# An antibody Fv against a DUF1737 domain-containing protein

The target is a DUF1737 domain-containing protein, and the sequence used here may represent a single domain of it.

Target sequence: MYTTPDDRPIYRLLTGKDDRAFCERVSEALVQGWRLYGSPAMTFDANEGCVKVAQAVVWHEADVLKG

The site combines an N-terminal loop carrying Pro5, Asp6, Asp7 and Arg8 with a helix face running from Ala21 to Gln32. Strand residues such as Arg12 and Trp59, and the loop residues Gly33, His60 and Glu61, complete a surface rich in both kinds of charge.

Starting Fv: VH: EVQLVESGGGLVQPGGSLRLSCAASGFTIELYDMNWVRQAPGKGLEWVGEIDDEKDNPTTHYAESVKGRFTISRDDSKNSLYLQMNSLKTEDTAVYYCARIQTWLDKSKRTIKVMDPWGQGTTVTVSS VL: DIVMTQTPLSLSVTPGQPASISCKSSQSLVRRGGYTFLNWVLQKPGQSPQRLIYEVSNRDSGVPDRFSGSGSGTDFTLKISRVEAEDVGVYYCMQATRPPTFGQGTKLEIK

Predicted complex (target, then binder):
């Protein structure tokens, strides 16, 4: 089983509103050792009346992540 | 300035309940494991519990001495961590600290993991 | 959970003399990638705990070079080559995996 040094899965999906706080959260994940994987996804949440975003990140030392 | 500030401590009778709060400033708690650590008078640090940063279903873990009586929660929108303490006992008397597990890459691309910052603590006294 | 055991629990040292604190974990602290998340924390009288050493042997910013950490696997040591009056307090080893856990603490006093 492949995990981070902290026993986390090597994949995370970050989710939130389309706002500055989400961008800062993704930026902090990069500082912690996560790398972006793929393009962000967006959808409209009618219940909250806002756009929701998701960004996949993967651990920087994972061998499965090439280039 | 990265800070954690605990509040809500006080005097309570055995069997009572108390809710501690921990407000973070200078960082967002969303990407960090958050912890409660306590220190009884004249004693060492005792880890109380943690809550991870999973958004929809955070996992909590507790020391055996508090399991079933204490509940950790977080409100990322208020940048705050909480500790609900029920069925309090005299041995729960302590200064309670909240603390962040901080992770980052150093210049050599190695993962650094520390417990920092710590709050200043809030005192809980359980006495009849 | 990983149990951390410190020895001794108390030290009384003449200024200028060395001090050594042992910390033993109930299981290996070595993680994937060769990391060992073993930290040392100092709590000075009347203060909150503060970082001292991270990943076994790395001094935090502002920590004098008379402090050194060593060890691997389950056995770790904090050494102070020449104890000074400002070094008084309680030293804890802690492991920062999930969940984090602490040793019992070692109180350092000046004779």
């Amino acid at each position: 089983m492949y995990t981070t040094p902290d026993d986390r899965p090597i994949y995370r999906l970050l989710t939130g509103k389309d706002d500055r706080a989400f961008c800062e959260r993704v930026s902090e994940a990069l500082v912690q050792g996560w790398r972006l994987y793929g393009s962000p996804a967006m959808t409209f949440d009618a219940n909250e009346g806002c756009v929701k975003v998701a960004q996949a990140v993967v651990w920087h030392e994972a061998d499965v992540l090439k280039g | 300035e990265v800070q954690l500030v605990e509040s809500g401590g006080g005097l309570v009778q055995p069997g009572g309940s108390l809710r501690l709060s921990c407000a973070a400033s200078g960082f967002t708690i969303e990407l960090y494991d958050m912890n409660w650590v306590r220190q009884a008078p004249g004693k060492g640090l005792e880890w109380v519990g943690e809550i991870d940063d999973e958004k929809d279903n955070p996992t909590t873990h507790y020391a055996e001495s508090v399991k079933g009586r204490f509940t950790i929660s977080r409100d990322d929108s208020k940048n705050s961590l909480y500790l609900q303490m029920n069925s309090l006992k005299t041995e729960d008397t302590a200064v309670y600290y909240c603390a962040r597990i901080q992770t980052w890459l150093d210049k050599s691309k190695r993962t650094i993991k520390v417990m920092d910052p710590w709050g200043q603590g809030t005192t809980v006294t359980v006495s009849s | 959970d990983i149990v951390m055991t410190q020895t001794p629990l108390s030290l009384s040292v003449t200024p200028g003399q060395p001090a050594s604190i042992s910390c033993k974990s109930s299981q290996s602290l070595v993680r994937r990638g060769g990391y060992t998340f073993l930290n040392w924390v100092l709590q000075k009288p009347g203060q909150s705990p503060q970082r001292l050493i991270y990943e076994v042997s790395n001094r935090d910013s502002g920590v004098p070079d008379r402090f050194s950490g060593s060890g691997s696997g389950t056995d770790f040591t904090l050494k102070i080559s020449r104890v000074e009056a400002e070094d008084v307090g309680v030293y804890y080893c802690m492991q920062a995996t999930r969940p984090p856990t602490f040793g019992q603490g070692t109180k350092l006093e000046i004779k």

Binder residues carry the label VH or VL, and unlabelled residues belong to the target. Numbering is sequential along each chain and follows no antibody scheme. All structures and binding effects here are computed predictions, so experiments might show something different.

## 1. VH Asp33Phe

The thing to know about VH Asp33Phe is that it leaves the predicted interaction about the same. In CDR-H1, the aspartate forms a salt bridge with target Arg8 but lies near the like charge of Asp6. Phenylalanine gives up both and rests against Arg8, so gain and loss plausibly cancel. The starting Fv remains the working design.

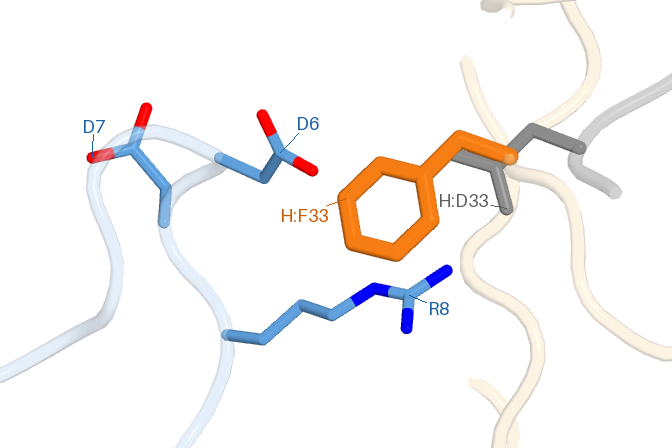
VH Asp33Phe beside target Asp6, Asp7 and Arg8, with the old side chain in gray, the new one in orange and target residues in blue. Dashes in these pictures mark polar contacts in a single prediction; only those that persist from model to model count as bonds in the text.

## 2. VH Glu54Asp

If VH Glu54Asp is introduced, the predicted verdict for binding is essentially no change. This CDR-H2 glutamate only grazes target Arg8, and the shorter aspartate makes no lasting contact. There seems to be little to lose in this setting, and the glutamate stays.

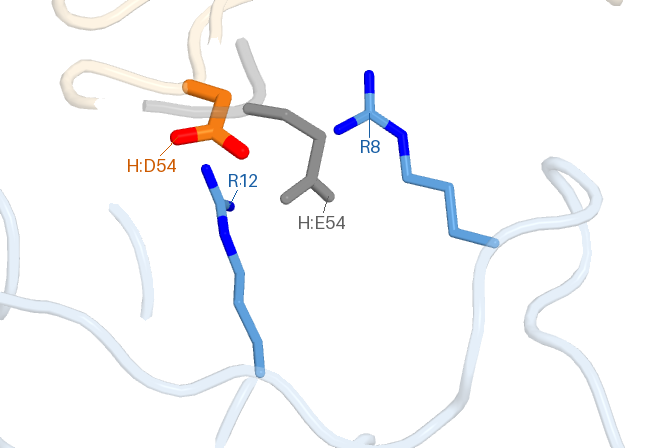
VH Glu54Asp with target Arg8 and Arg12.

## 3. VH Tyr32Val

The VH Tyr32Val mutant's engagement with the target is predicted to intensify. The CDR-H1 tyrosine lies against Glu28 of the target helix and hydrogen-bonds to it, whereas valine keeps only the packing.

The surrounding contacts also shift. VH Leu31 trades Ala29 for Glu24, VH Asp53 gains a backbone hydrogen bond to Arg25, and VH Glu54 forms a salt bridge with Arg12. VH Glu30 stops packing against Arg25, while the charge of VH Lys55 no longer crowds that arginine. The smaller side chain may let both loops settle more favorably. This mutant becomes the working design.

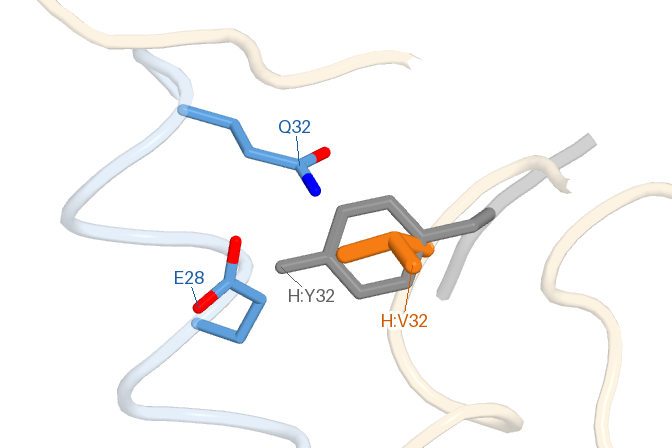
VH Tyr32Val with target Glu28 and Gln32.

## 4. VL Thr97Gly

For this binder, VL Thr97Gly is computed to be binding-neutral. Either residue at this CDR-L3 position merely brushes target Asp6, which suggests that the side chain contributes little. VL Arg98 gains a hydrogen bond to the Asp7 backbone, while VH Lys55 loses its packing against Gly16. The mutation is not kept.

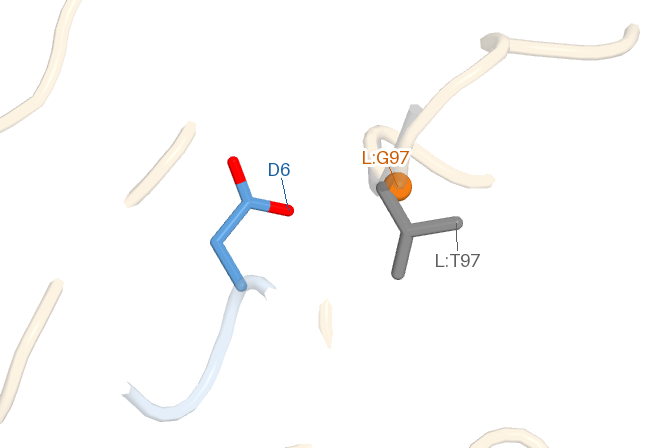
VL Thr97Gly with target Asp6.

## 5. VH Leu105Phe

Swap in VH Leu105Phe and the Fv ends up a weaker predicted binder. Both residues at this CDR-H3 position make a main-chain hydrogen bond with the backbone of target Val31 and nestle against Gly33 and His60. The contacts therefore do not explain the loss, although a rigid ring may fit less comfortably here. The leucine stays.

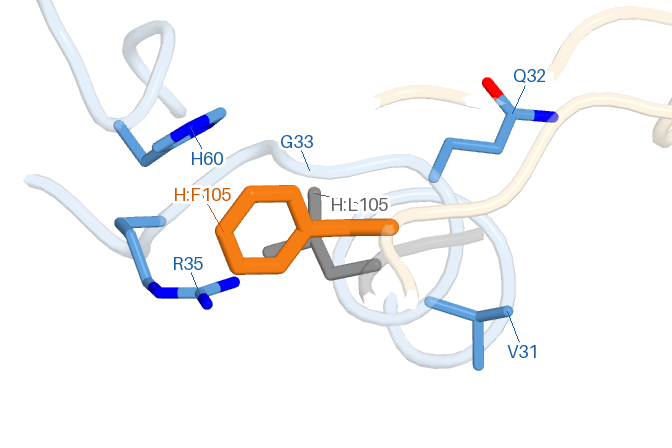
VH Leu105Phe with target Val31, Gln32, Gly33, Arg35 and His60.

## 6. VH Lys55Pro

The main point about VH Lys55Pro is that it weakens the modelled interaction. The CDR-H2 lysine lies against target Gly16 and Arg25, but proline reaches only Arg25. VH Leu31 also loses Glu24, and an unfavorable approach between framework VH Arg74 and Arg25 disappears. Lost packing, perhaps along with proline's constraint on the backbone, appears to outweigh that relief. The working design is unchanged.

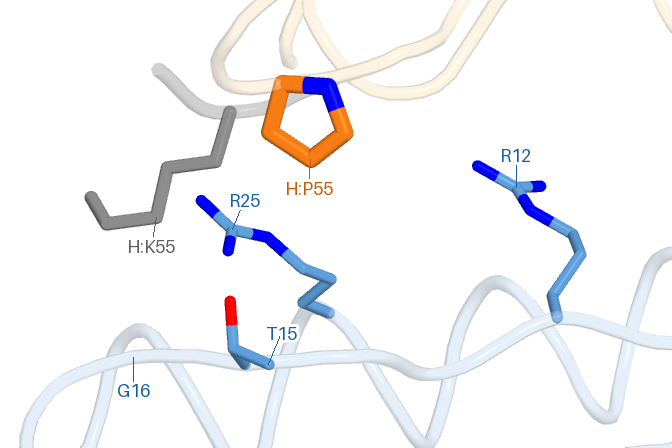
VH Lys55Pro with target Arg12, Thr15, Gly16 and Arg25.

## 7. VH Leu31Asn and VL Arg98Lys

If VH Leu31Asn and VL Arg98Lys are introduced together, binding is expected to stay about level. In CDR-H1, asparagine retains leucine's packing against target Arg25 and Glu28 and its backbone hydrogen bond to Gln32, but lets go of Glu24. In CDR-L3, an arginine near the like-charged Arg8 gives way to a lysine with no persistent contact.

Arg25 also loses both a salt bridge with VH Glu30 and the nearby positive charge of VH Arg74. Lost attraction and eased repulsion may balance. Neither mutation is carried forward.

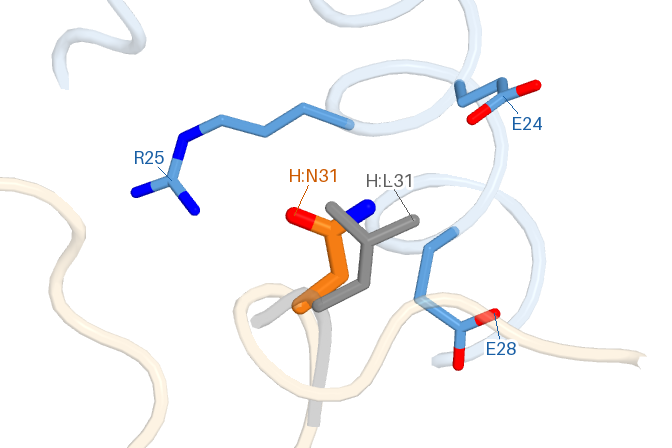
VH Leu31Asn with target Glu24, Arg25 and Glu28.

## 8. VH Thr28Arg and VL Ala96Leu

With VH Thr28Arg and VL Ala96Leu, modelled engagement with the target grows stronger. Both positions are peripheral: before and after, the CDR-H1 residue only skims target Glu24, and the CDR-L3 residue only skims Asp6. Nearby, VH Glu30 exchanges its salt bridge with Arg25 for a backbone hydrogen bond. These contacts offer no clear explanation, and neither mutation can be credited alone. Both enter the working design.

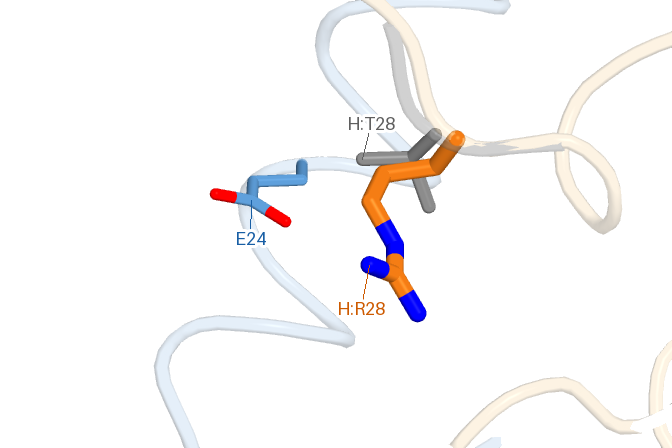
VH Thr28Arg with target Glu24.

## 9. VL Leu96Ile

For this Fv, VL Leu96Ile is neutral in its predicted effect on binding. Leucine has only a glancing contact with target Asp6, and its β-branched isomer has none that persists. The exact branching seems to matter little at this edge of the site, and leucine is retained.

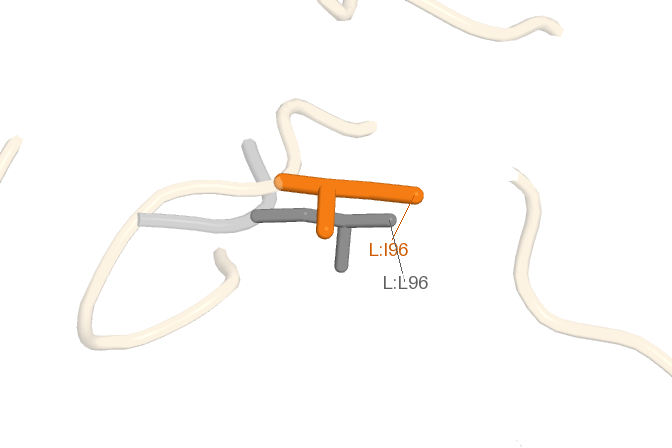
VL Leu96Ile, with no target residue close enough to be drawn.

## 10. VH Leu31Arg and VH Asp33Gln

Bring in VH Leu31Arg and VH Asp33Gln, and predicted binding ends up far weaker. The arginine keeps leucine's packing against target Glu24 and Glu28 and adds a salt bridge to Glu24 and a backbone hydrogen bond to Gln32, but it no longer rests on Arg25. The glutamine escapes the repulsion from Asp6 and surrenders the salt bridge to Arg8, which pairs with VH Asp52 instead.

Further away, VH Glu54 loses its salt bridge to Arg12 and VH Thr103 its packing against Gln32. A new hydrogen bond from VL Arg98 to the Asp6 backbone does not make up the difference. The pattern suggests a disturbed fit across several loops, although the blame cannot be divided between the mutations. Both are dropped.

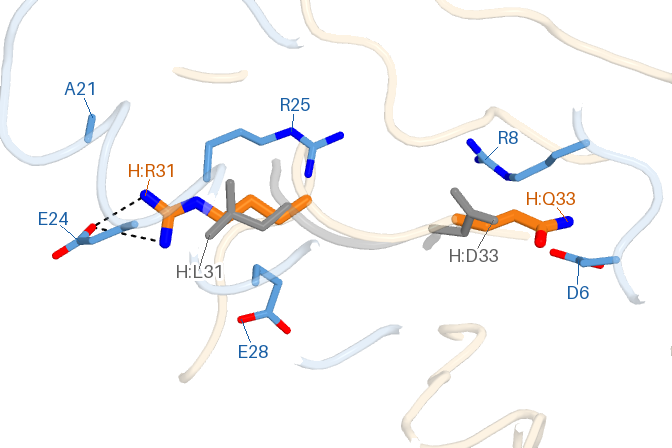
VH Leu31Arg and VH Asp33Gln with target Asp6, Arg8, Ala21, Glu24, Arg25 and Glu28.

## 11. VH Asp53Tyr

What matters about VH Asp53Tyr is that it weakens the computed interaction. This CDR-H2 aspartate forms salt bridges with target Arg8 and Arg12 and a backbone hydrogen bond to Arg25. Tyrosine lies against Arg8 and Arg12 and hydrogen-bonds to Arg8, but offers no countercharge.

The links from VH Glu54 to Arg12, VH Glu30 to Arg25 and VH Leu31 to Glu24 also disappear. A compact acid probably suits this cluster of arginines better than a bulky neutral ring, and the aspartate stays.

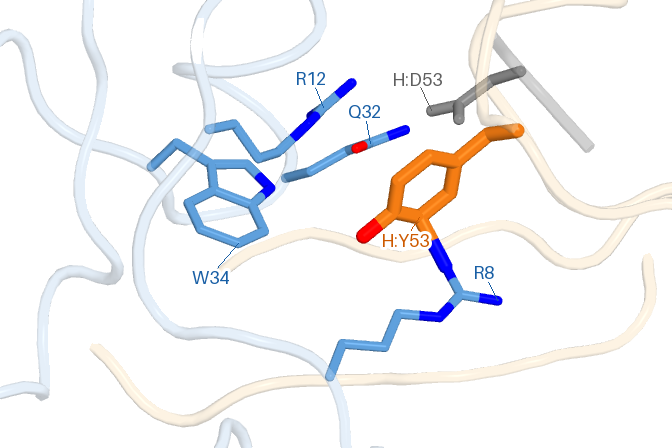
VH Asp53Tyr with target Arg8, Arg12, Gln32 and Trp34.

## 12. VH Leu31Asn

If VH Leu31Asn is introduced alone, the computed verdict is little change in binding. Asparagine again gives up target Glu24 while staying against Arg25 and Glu28, and this time it hydrogen-bonds to Arg25. A polar residue of similar size can apparently stand in for leucine on this charged helix face. The working design keeps leucine.

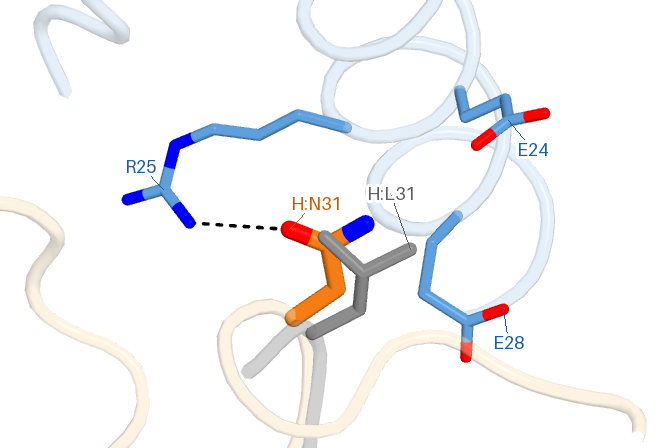
VH Leu31Asn beside target Glu24, Arg25 and Glu28.

## 13. VH Glu30Gln and VH Asp53Gln

With VH Glu30Gln and VH Asp53Gln, engagement with the target is expected to fade. Both positions lose their backbone hydrogen bonds to target Arg25, leaving VH Gln30 without a stable partner. VH Gln53 hydrogen-bonds to Arg12 and Gln32 in place of the salt bridges to Arg8 and Arg12.

Lost charge at VH position 53 would fit the tyrosine result as well, but this double mutant cannot isolate the cause. Neither mutation is kept.

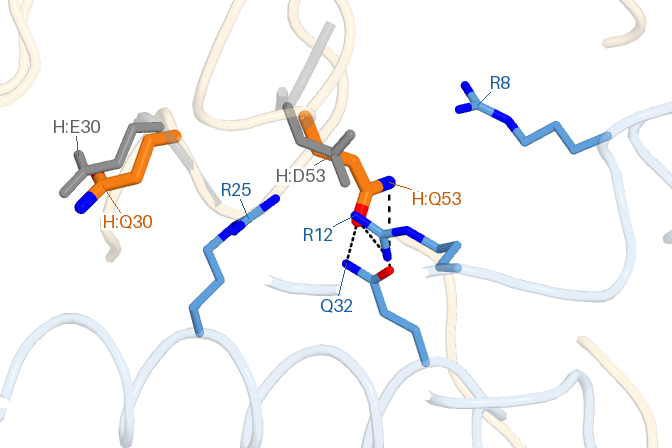
VH Asp53Gln and VH Glu30Gln with target Arg8, Arg12, Arg25 and Gln32.

## 14. VH Glu30Asp

For this binder, VH Glu30Asp is predicted to help binding. The shorter CDR-H1 acid keeps the backbone hydrogen bond to target Arg25 and adds a salt bridge with it. VH Arg28 now engages the helix too, packing against Ala21, hydrogen-bonding to its backbone and pairing with Glu24. Removing a methylene may let the backbone and carboxylate meet Arg25 together, drawing the loop closer. The mutation joins the working design.

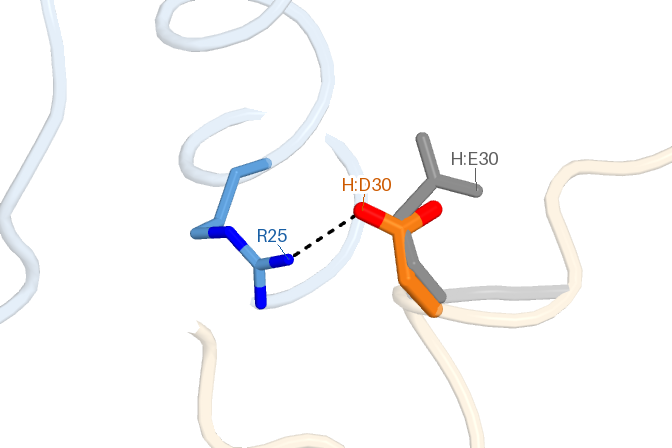
VH Glu30Asp with target Arg25.

## 15. VH Asp33Phe

Swap VH Asp33Phe into the present working design and it ends up a stronger predicted binder. Here the aspartate has no steady partner, whereas phenylalanine packs against target Arg8. VL Arg98 also moves clear of Arg8's charge and hydrogen-bonds to the Asp6 backbone, while VL Arg32 loses a hydrogen bond to the Met1 backbone.

In the first mutant, the same ring costs a salt bridge. Here it does not, which may explain the different outcome. The mutation is kept.

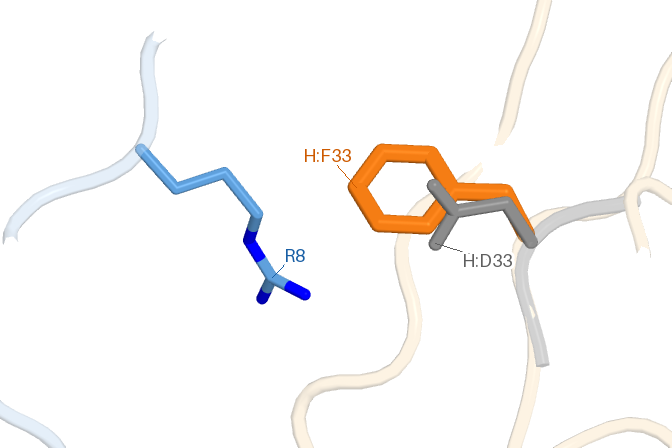
VH Asp33Phe with target Arg8.

## What the target asks of a binder

The best design of the series carries VH Thr28Arg, VH Glu30Asp, VH Tyr32Val, VH Asp33Phe and VL Ala96Leu. Its predicted binding is far better than that of the starting Fv, and its interface is modelled with confidence.

Final Fv: VH: EVQLVESGGGLVQPGGSLRLSCAASGFRIDLVFMNWVRQAPGKGLEWVGEIDDEKDNPTTHYAESVKGRFTISRDDSKNSLYLQMNSLKTEDTAVYYCARIQTWLDKSKRTIKVMDPWGQGTTVTVSS VL: DIVMTQTPLSLSVTPGQPASISCKSSQSLVRRGGYTFLNWVLQKPGQSPQRLIYEVSNRDSGVPDRFSGSGSGTDFTLKISRVEAEDVGVYYCMQLTRPPTFGQGTKLEIK

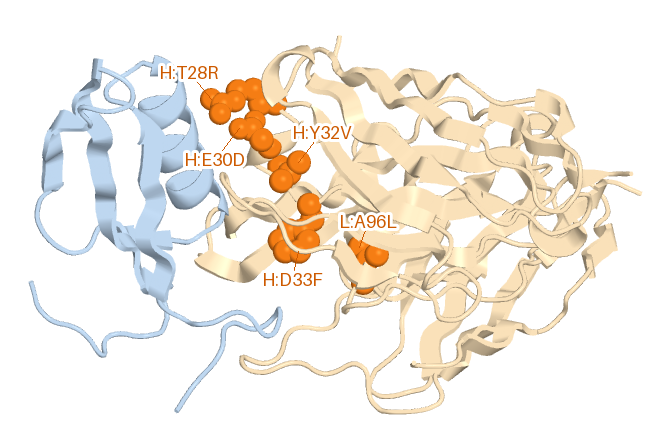
The whole final complex, with the target in pale blue, the binder in pale orange and side chains that differ from the start as orange spheres.

The predictions favor short acids facing the target's arginines: VH Asp53 for Arg8 and Arg12, and VH Asp30 for Arg25. Along the helix they favor valine over tyrosine at VH position 32 and accept leucine or asparagine at VH position 31. VH Arg28 reaches Ala21 and Glu24, although its own contribution is never isolated. Phenylalanine at VH position 33 is preferred once the aspartate there has no salt bridge to lose.

VH Lys55 and VH Leu105 supply packing that their tested replacements do not improve. The target's N-terminal loop is held by residues that are never varied, with VH Lys113 pairing with Asp6, VL Arg31 pairing with Asp7, and VL Tyr35 and VL Phe37 lying against Pro5. The neighboring CDR-L3 edge appears comparatively tolerant.

The predictions disfavor removing the charge at VH position 53, placing proline at VH position 55 or phenylalanine at VH position 105, and combining VH Arg31 with VH Gln33.